The target was the bacterial ribosomal processing cysteine protease Prp: MTTIRFFRNDLNFITAVECEGHTGYDVEGYDVVCAALSSIVQTAVLGLMQVAKINVDYKVDEEKGYLMVKLPKHMTEVEAHDADVVLKTLYLGASDLYEGFSDYINLEVKNNVY

The starting design was a 78-residue minibinder: SAVARARWRLAVLYEAISRAIRRGGVSEARFRHYLRLLERIADSVPDDEDVRRSVRERMEELEELYEEERRAEEAAAQ

Predicted starting complex, target first:
């Protein structure tokens, strides 16, 4: 099972996203559902870094199936807006995958963790 | 909408399955399970004939891709 976590601040902005991997189950279909989720997460990171030009803290550990992206504490108004659009779009896609494939994906939202 | 979300899920999952097939080593049982995942998408909007048709068409494309990859794997093993 893959878990995706969204971290929100007191203003309901998403400030970080974390994905952590599976246990290496031989569960049929897990590989393709996990790959679909990973693809949309990595696309969102690309949008933050290359379109919005935000200097995010981005960490990947492929062996553990771990990924984390964290927004910087200080952003311009334009950067904060662009980040919000990207990350809420990611949340929408991840929520849709969770709704369709909740036997493969767990979705968590953590509040006031910044 | 529910229909738009189903079409988006179909596109994303189709791409992931296509990549898995092209990498090779996918058993027939695993491939059939991939197809069942696509059927779940159609079942999420049971009254929409267009989504059901789209799912069927994508499944047929994947069956053709899978058969081609199995033939290539058999030829390479000889």
């Amino acid at each position: 099972m893959t878990t995706i976590r969204f971290f929100r601040n007191d203003l309901n902005f998403i400030t970080a996203v974390e994905c952590e991997g599976h246990t290496g189950y031989d569960v049929e279909g897990y590989d393709v559902v996990c790959a679909a989720l990973s693809s949309i997460v990595q696309t969102a990171v690309l949008g933050l870094m290359q379109v919005a030009k935000i200097n995010v803290d981005y960490k990947v550990d492929e062996e553990k199936g771990y990924l984390m992206v964290k927004l910087p504490k200080h952003m311009t108004e334009v950067e904060a807006h662009d980040a919000d659009v990207v990350l809420k779009t990611l949340y929408l896609g991840a929520s849709d995958l969770y709704e369709g494939f909740s036997d493969y994906i767990n979705l968590e939202v953590k509040n006031n963790v910044y | 909408s529910a229909v738009a979300r189903a079409r988006w899920r179909l596109a994303v999952l189709y791409e992931a399955i296509s990549r898995a097939i092209r990498r090779g080593g996918v058993s027939e049982a695993r491939f059939r399970h991939y197809l069942r995942l696509l059927e779940r998408i159609a079942d999420s909007v049971p009254d929409d004939e267009d989504v059901r048709r789209s799912v069927r068409e994508r499944m047929e494309e994947l069956e053709e891709l899978y058969e081609e990859e199995r033939r290539a794997e058999e030829a390479a093993a000889q």

The site on Prp had a hydrophobic centre, formed by Val32, Val33, Ala36, Ile40, Leu97, Phe101 and Tyr104, and an acidic border of Glu28, Asp31, Asp96, Glu99 and Asp103. From binder helix 1, Trp8, Val12, Leu13, Ala16 and Ile17 met the centre, while Arg5 and Arg9 formed salt bridges with target Asp96. From helix 2, Leu37 touched the aromatic rings, and His33, Tyr34, Arg36 and Arg40 engaged the border.

All structures and effects on binding described here came from computation, and none was measured. Each candidate was made from the parent sequence, meaning the best design up to that point.

## Candidate 1: A16Y, H33N, L37W

With A16Y, H33N and L37W, computed binding went down sharply. The binder could not be placed reliably, so only the old contacts offered clues. Binder Ala16 had faced target Val32, Leu37 had rested against target Phe101 and Tyr104, and His33 had hydrogen-bonded to Tyr104 and the target's Glu28 backbone. Two large rings may have crowded the centre, although shortening residue 33 could also have contributed.

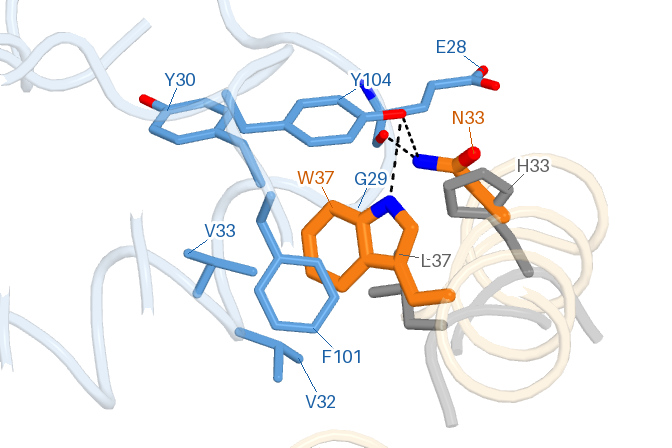
L37W and H33N, with old side chains gray, new ones orange, and target residues including Glu28, Phe101 and Tyr104 blue. Only one of the repeated predictions is pictured each time, with dashes for its possible hydrogen bonds; the text follows the consensus of the predictions, so the two can differ.

## Candidate 2: V12L, L13I

The helix 1 replacements V12L and L13I made the modelled interaction stronger. Binder Val12 had touched only target Ala36, whereas leucine, one carbon longer, also reached Ile40 and Leu97. Binder Ile13 kept target Val33 and Phe101 but gave up Val32. Better filling of the centre by Leu12 was a plausible cause, though neither replacement was tested alone. Both entered the parent sequence.

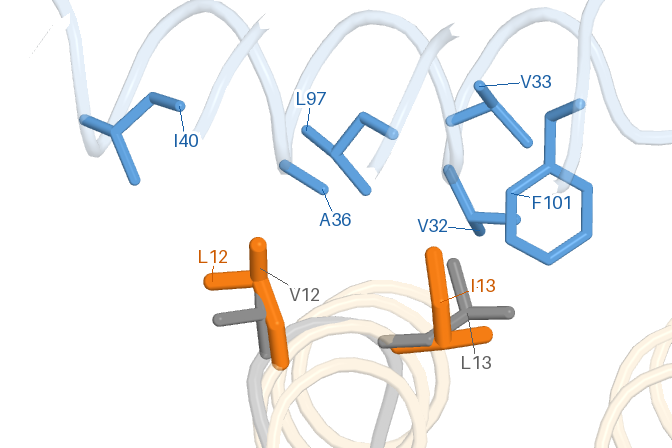
V12L and L13I among target Val32, Val33, Ala36, Ile40, Leu97 and Phe101.

## Candidate 3: L12F, R30N

Combining L12F with R30N left the modelled interaction much weaker. Binder Phe12 met target Ser39 and Ile40 but lost Ala36 and Leu97, suggesting that a rigid ring could not settle where leucine had. On helix 2, binder Arg30 had formed a salt bridge with target Asp31, while the neutral asparagine only grazed Glu28. Either loss could have mattered.

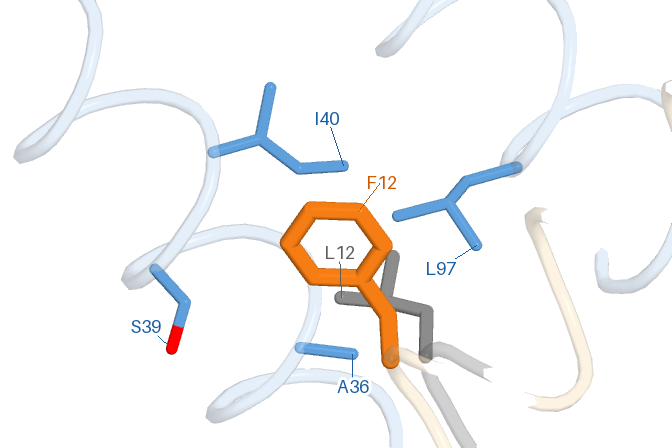
L12F beside target Ala36, Ser39, Ile40 and Leu97.

## Candidate 4: W8A, R30N, I41M

This candidate carried W8A, R30N and I41M, and its computed binding fell steeply. Binder Trp8 had covered target Ile40, Gly93, Asp96 and Leu97, and alanine held none of them. Asn30 again gave up the bridge to target Asp31, while Met41 touched target Phe101 as isoleucine had. The losses at binder positions 8 and 30 seemed the likelier causes, but the three effects could not be separated.

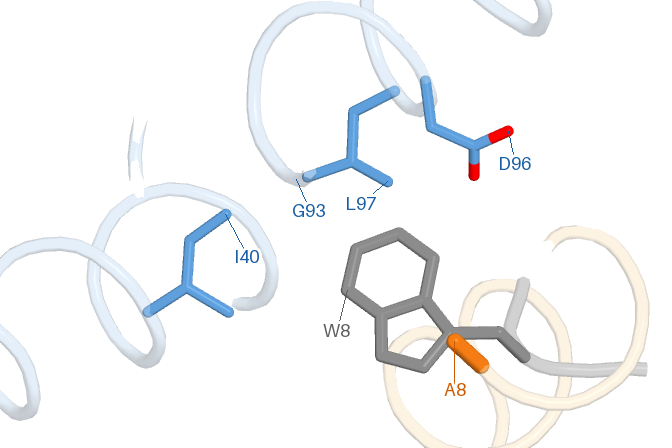
W8A with target Ile40, Gly93, Asp96 and Leu97.

## Candidate 5: E39Q

Computed binding stayed about level after E39Q. Neither glutamate nor glutamine at this helix 2 position made lasting contact with Prp, which probably explained why removing the charge mattered so little. The replacement was not kept.

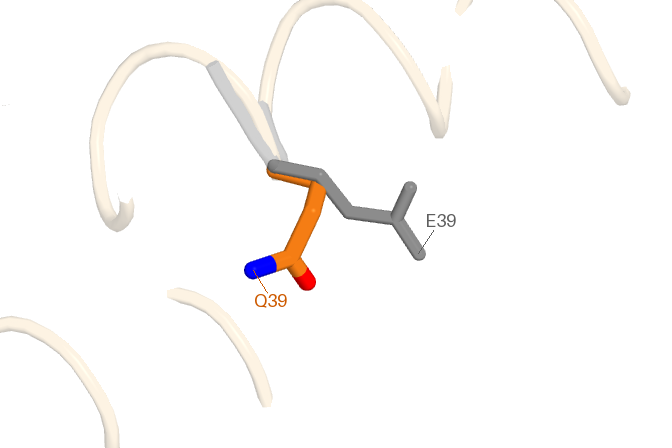
E39Q on the binder, with no target residue near enough to draw.

## Candidate 6: R5Q, A16E, R30L

R5Q, A16E and R30L together weakened the modelled interaction greatly, and no dependable arrangement of the complex emerged. In the parent sequence, Arg5 and Arg30 had paired with target Asp96 and Asp31, and Ala16 had lain against target Val32. Removing two positive charges near an acidic border, while adding a carboxylate beside a hydrophobic residue, probably suited the site poorly.

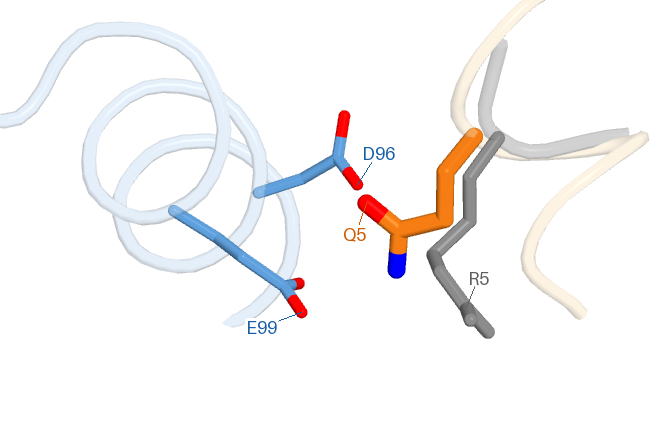
R5Q near target Asp96 and Glu99, with the candidate overlaid on the pose of the parent sequence.

## Candidate 7: L12W, L37Y

The aromatic replacements L12W and L37Y sent computed binding far down. Like phenylalanine before it, binder Trp12 touched target Ser39 and Ile40 but left Ala36 and Leu97. Binder Tyr37 added target Val32, Val33 and a hydrogen bond to Tyr104, yet its neighbour Tyr34 lost its hold on target Asp31. Larger side chains can gain contacts of their own while disturbing others, and that may have happened here.

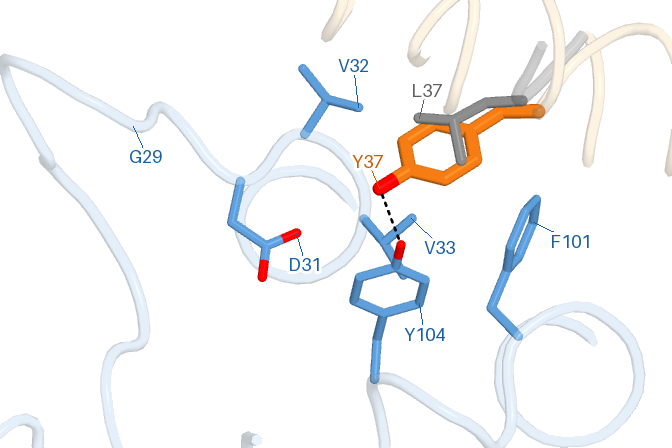
L37Y among target Asp31, Val32, Val33, Phe101 and Tyr104.

## Candidate 8: I41L

On its own, I41L made the modelled interaction weaker. Both isomers touched target Phe101 from helix 2, and binder His33 even gained a hydrogen bond to target Glu28. The contacts did not explain the decline, although isoleucine's branching may have fitted the ring better.

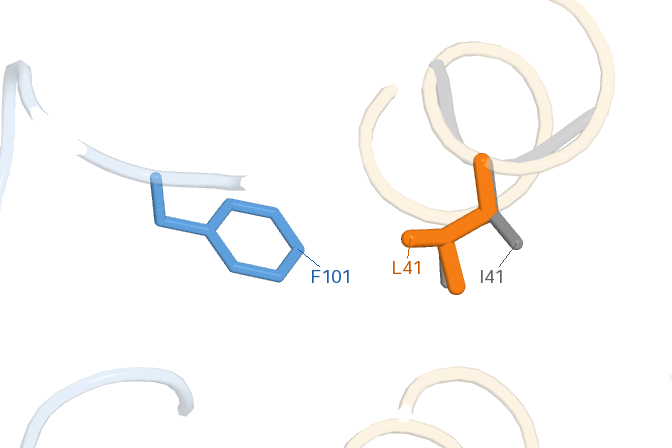
I41L next to target Phe101.

## Candidate 9: W8R, R9Q, A29R

Computed binding went up with W8R, R9Q and A29R. Binder Arg8 traded tryptophan's broad hydrophobic contact for a salt bridge with target Asp96. Gln9 surrendered its predecessor's bridge to that aspartate and hydrogen-bonded to its backbone instead. On helix 2, Arg29 paired with target Glu28, where alanine had made no lasting contact.

Spreading positive charge along the acidic border may have outweighed the loss of the ring. Trp8 was evidently dispensable in this combination, and all three replacements joined the parent sequence.

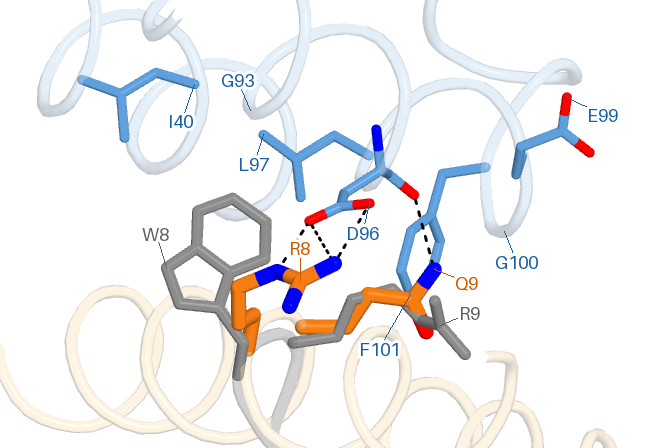
W8R and R9Q with target residues including Ile40, Asp96, Leu97 and Phe101.

## Candidate 10: R5A

The single replacement R5A produced a much weaker modelled interaction. Binder Arg5 had lain along target Asp96 and Glu99, and alanine reached neither. Because nothing else was replaced, the loss could be assigned to this position, where a long, positive side chain apparently suited the neighbouring acids.

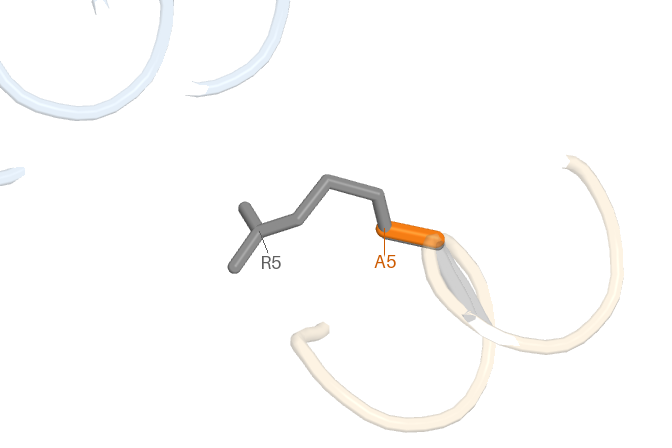
R5A, with the earlier binder overlaid on the new pose and no target residue close enough to draw.

## Candidate 11: H33A

After H33A, the modelled interaction grew stronger. Binder Ala33 still touched target Glu28 but lacked histidine's hydrogen bonds to that residue's backbone and to target Tyr104. Meanwhile, binder Arg30 regained its salt bridge with target Asp31, and Leu37 picked up target Val32 and Val33. The smaller side chain may have let helix 2 settle more favourably, more than repaying the lost hydrogen bonds. H33A was carried forward.

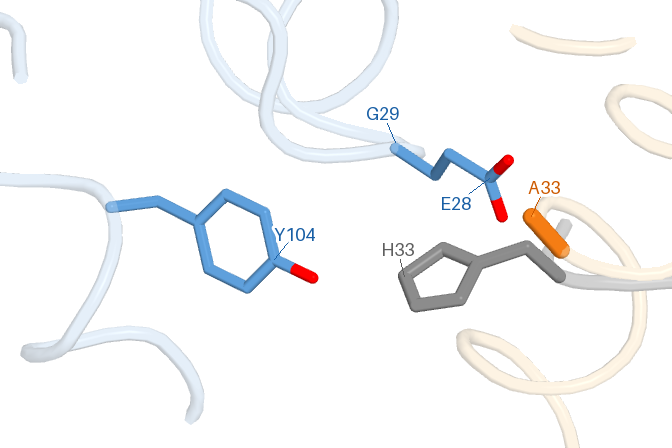
H33A beside target Glu28, Gly29 and Tyr104.

## Candidate 12: R30Y, R40E

R30Y and R40E lowered computed binding. Binder Tyr30 leaned against target Glu28 in place of the salt bridge to Asp31. Binder Arg40 had bridged to target Asp103, hydrogen-bonded to the Gly100 backbone and lain against Phe101, whereas glutamate merely brushed that ring. Both replacements removed a charge pair, and Glu40 may also have been repelled by target Asp103.

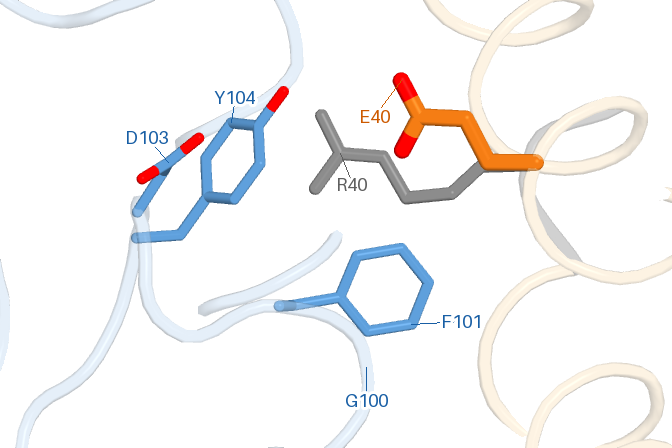
R40E near target Gly100, Phe101, Asp103 and Tyr104.

## Candidate 13: L12W, A16I

A large drop in computed binding followed L12W and A16I. Binder Trp12 kept target Ile40 but exchanged Leu97 for Ala36, and Ile16 added target Ala35. Elsewhere, binder Arg5 lost its bridge to target Asp96, Ile13 left target Val33, and Arg40 lost its hydrogen bond to target Gly100. Such scattered losses suggested that extra bulk on helix 1 had shifted the whole binder.

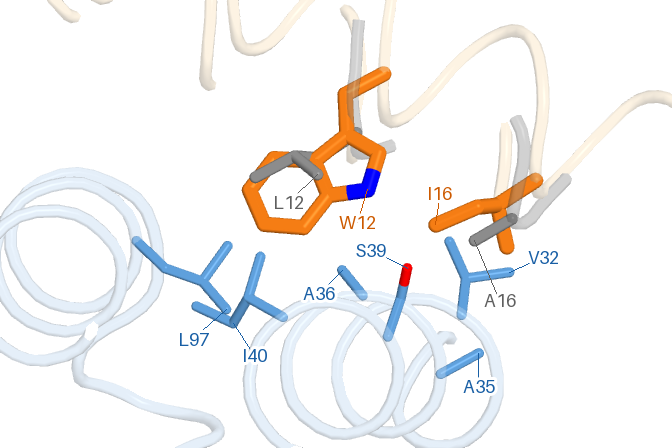
L12W and A16I against target Val32, Ala35, Ala36, Ser39, Ile40 and Leu97.

## Candidate 14: A20L, R40L, I41S

With A20L, R40L and I41S, the modelled interaction became far weaker. Binder Leu20 reached target Asp31 and Val32, where alanine had only skimmed the valine. However, Leu40 retained target Phe101 without arginine's polar links to Gly100 and Asp103, and the small, polar Ser41 scarcely met the ring. The losses on helix 2 plausibly exceeded anything gained on helix 1.

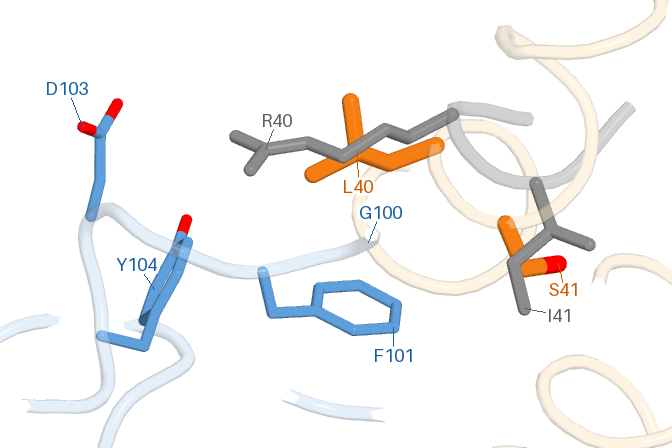
R40L and I41S with target Gly100, Phe101, Asp103 and Tyr104.

## Candidate 15: Y34F, L37Y

Pairing Y34F with L37Y drove computed binding sharply down. Without its hydroxyl, binder residue 34 lost the hydrogen bond to target Asp31, left Gly29 and kept only Val32. Binder Tyr37 hydrogen-bonded to target Tyr104 but also lost Gly29. As in candidate 7, Tyr37 coincided with a broken hydrogen bond to target Asp31, so its own effect remained uncertain.

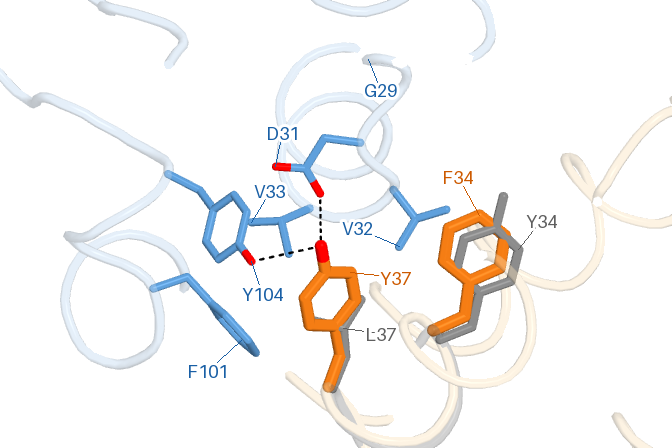
Y34F and L37Y among target Gly29, Asp31, Val32, Val33, Phe101 and Tyr104.

## Candidate 16: Q9E, A33Q, Y34L

The modelled interaction was much weaker with Q9E, A33Q and Y34L. Binder Glu9 lacked the amide that could donate a hydrogen bond to the target's Asp96 backbone, and it brought negative charge to an acidic region. Gln33 still touched target Glu28, while Leu34 lost target Gly29 and Asp31. The salt bridges from binder Arg5 to target Asp96 and from Arg29 to target Glu28 also disappeared, although Arg5 gained one with target Glu99. The damage was probably shared between both helices.

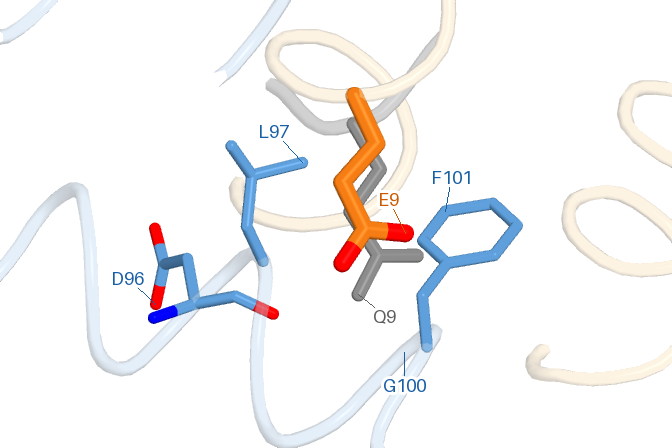
Q9E near target Asp96, Leu97, Gly100 and Phe101.

## The resulting design

Candidate 11 was the best overall, carrying W8R, R9Q, V12L, L13I, A29R and H33A. Its computed binding was far above that of the starting design, and its interface was predicted with confidence.

Its sequence was: SAVARARRQLALIYEAISRAIRRGGVSERRFRAYLRLLERIADSVPDDEDVRRSVRERMEELEELYEEERRAEEAAAQ

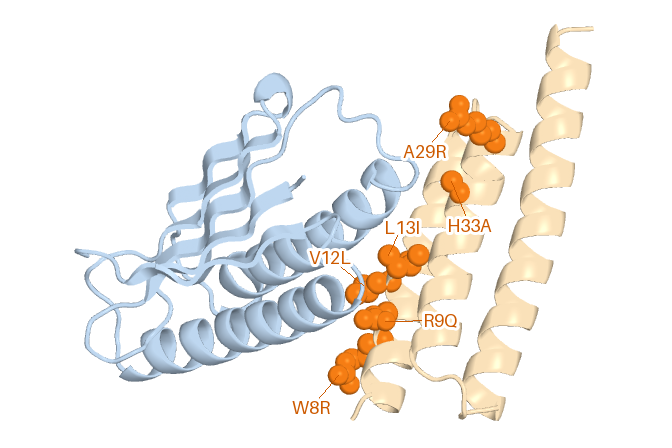
The whole final complex, with Prp pale blue, the binder pale orange, and side chains that differ from the start as orange spheres.

At the hydrophobic centre, the predictions favored medium-sized aliphatic side chains on the binder: Leu12 against target Ile40 and Leu97, Ile13 and Leu37 against target Val32, Val33 and Phe101, and Ile41, in preference to leucine, beside Phe101. Binder Ile17 also met target Val32 but was never varied. Alanine was favored over histidine at binder position 33, and every candidate that enlarged Ala16 or put a ring at 12 or 37 fared much worse, though always alongside other replacements.

Around the border, the predictions favored positive charges and hydrogen-bond donors. Binder Arg5 and Arg8 paired with target Asp96, Arg29 and the unvaried Arg36 with target Glu28, Arg30 with target Asp31, and Arg40 with target Asp103. Of these, Arg5 had the most direct support. Binder Gln9 and Tyr34 added hydrogen bonds to the target's Asp96 backbone and Asp31, respectively. The changes to avoid, on this computed evidence, were crowding the centre, removing the Tyr34 hydroxyl, stripping arginines from the border without compensation, and facing this acidic site with new carboxylates.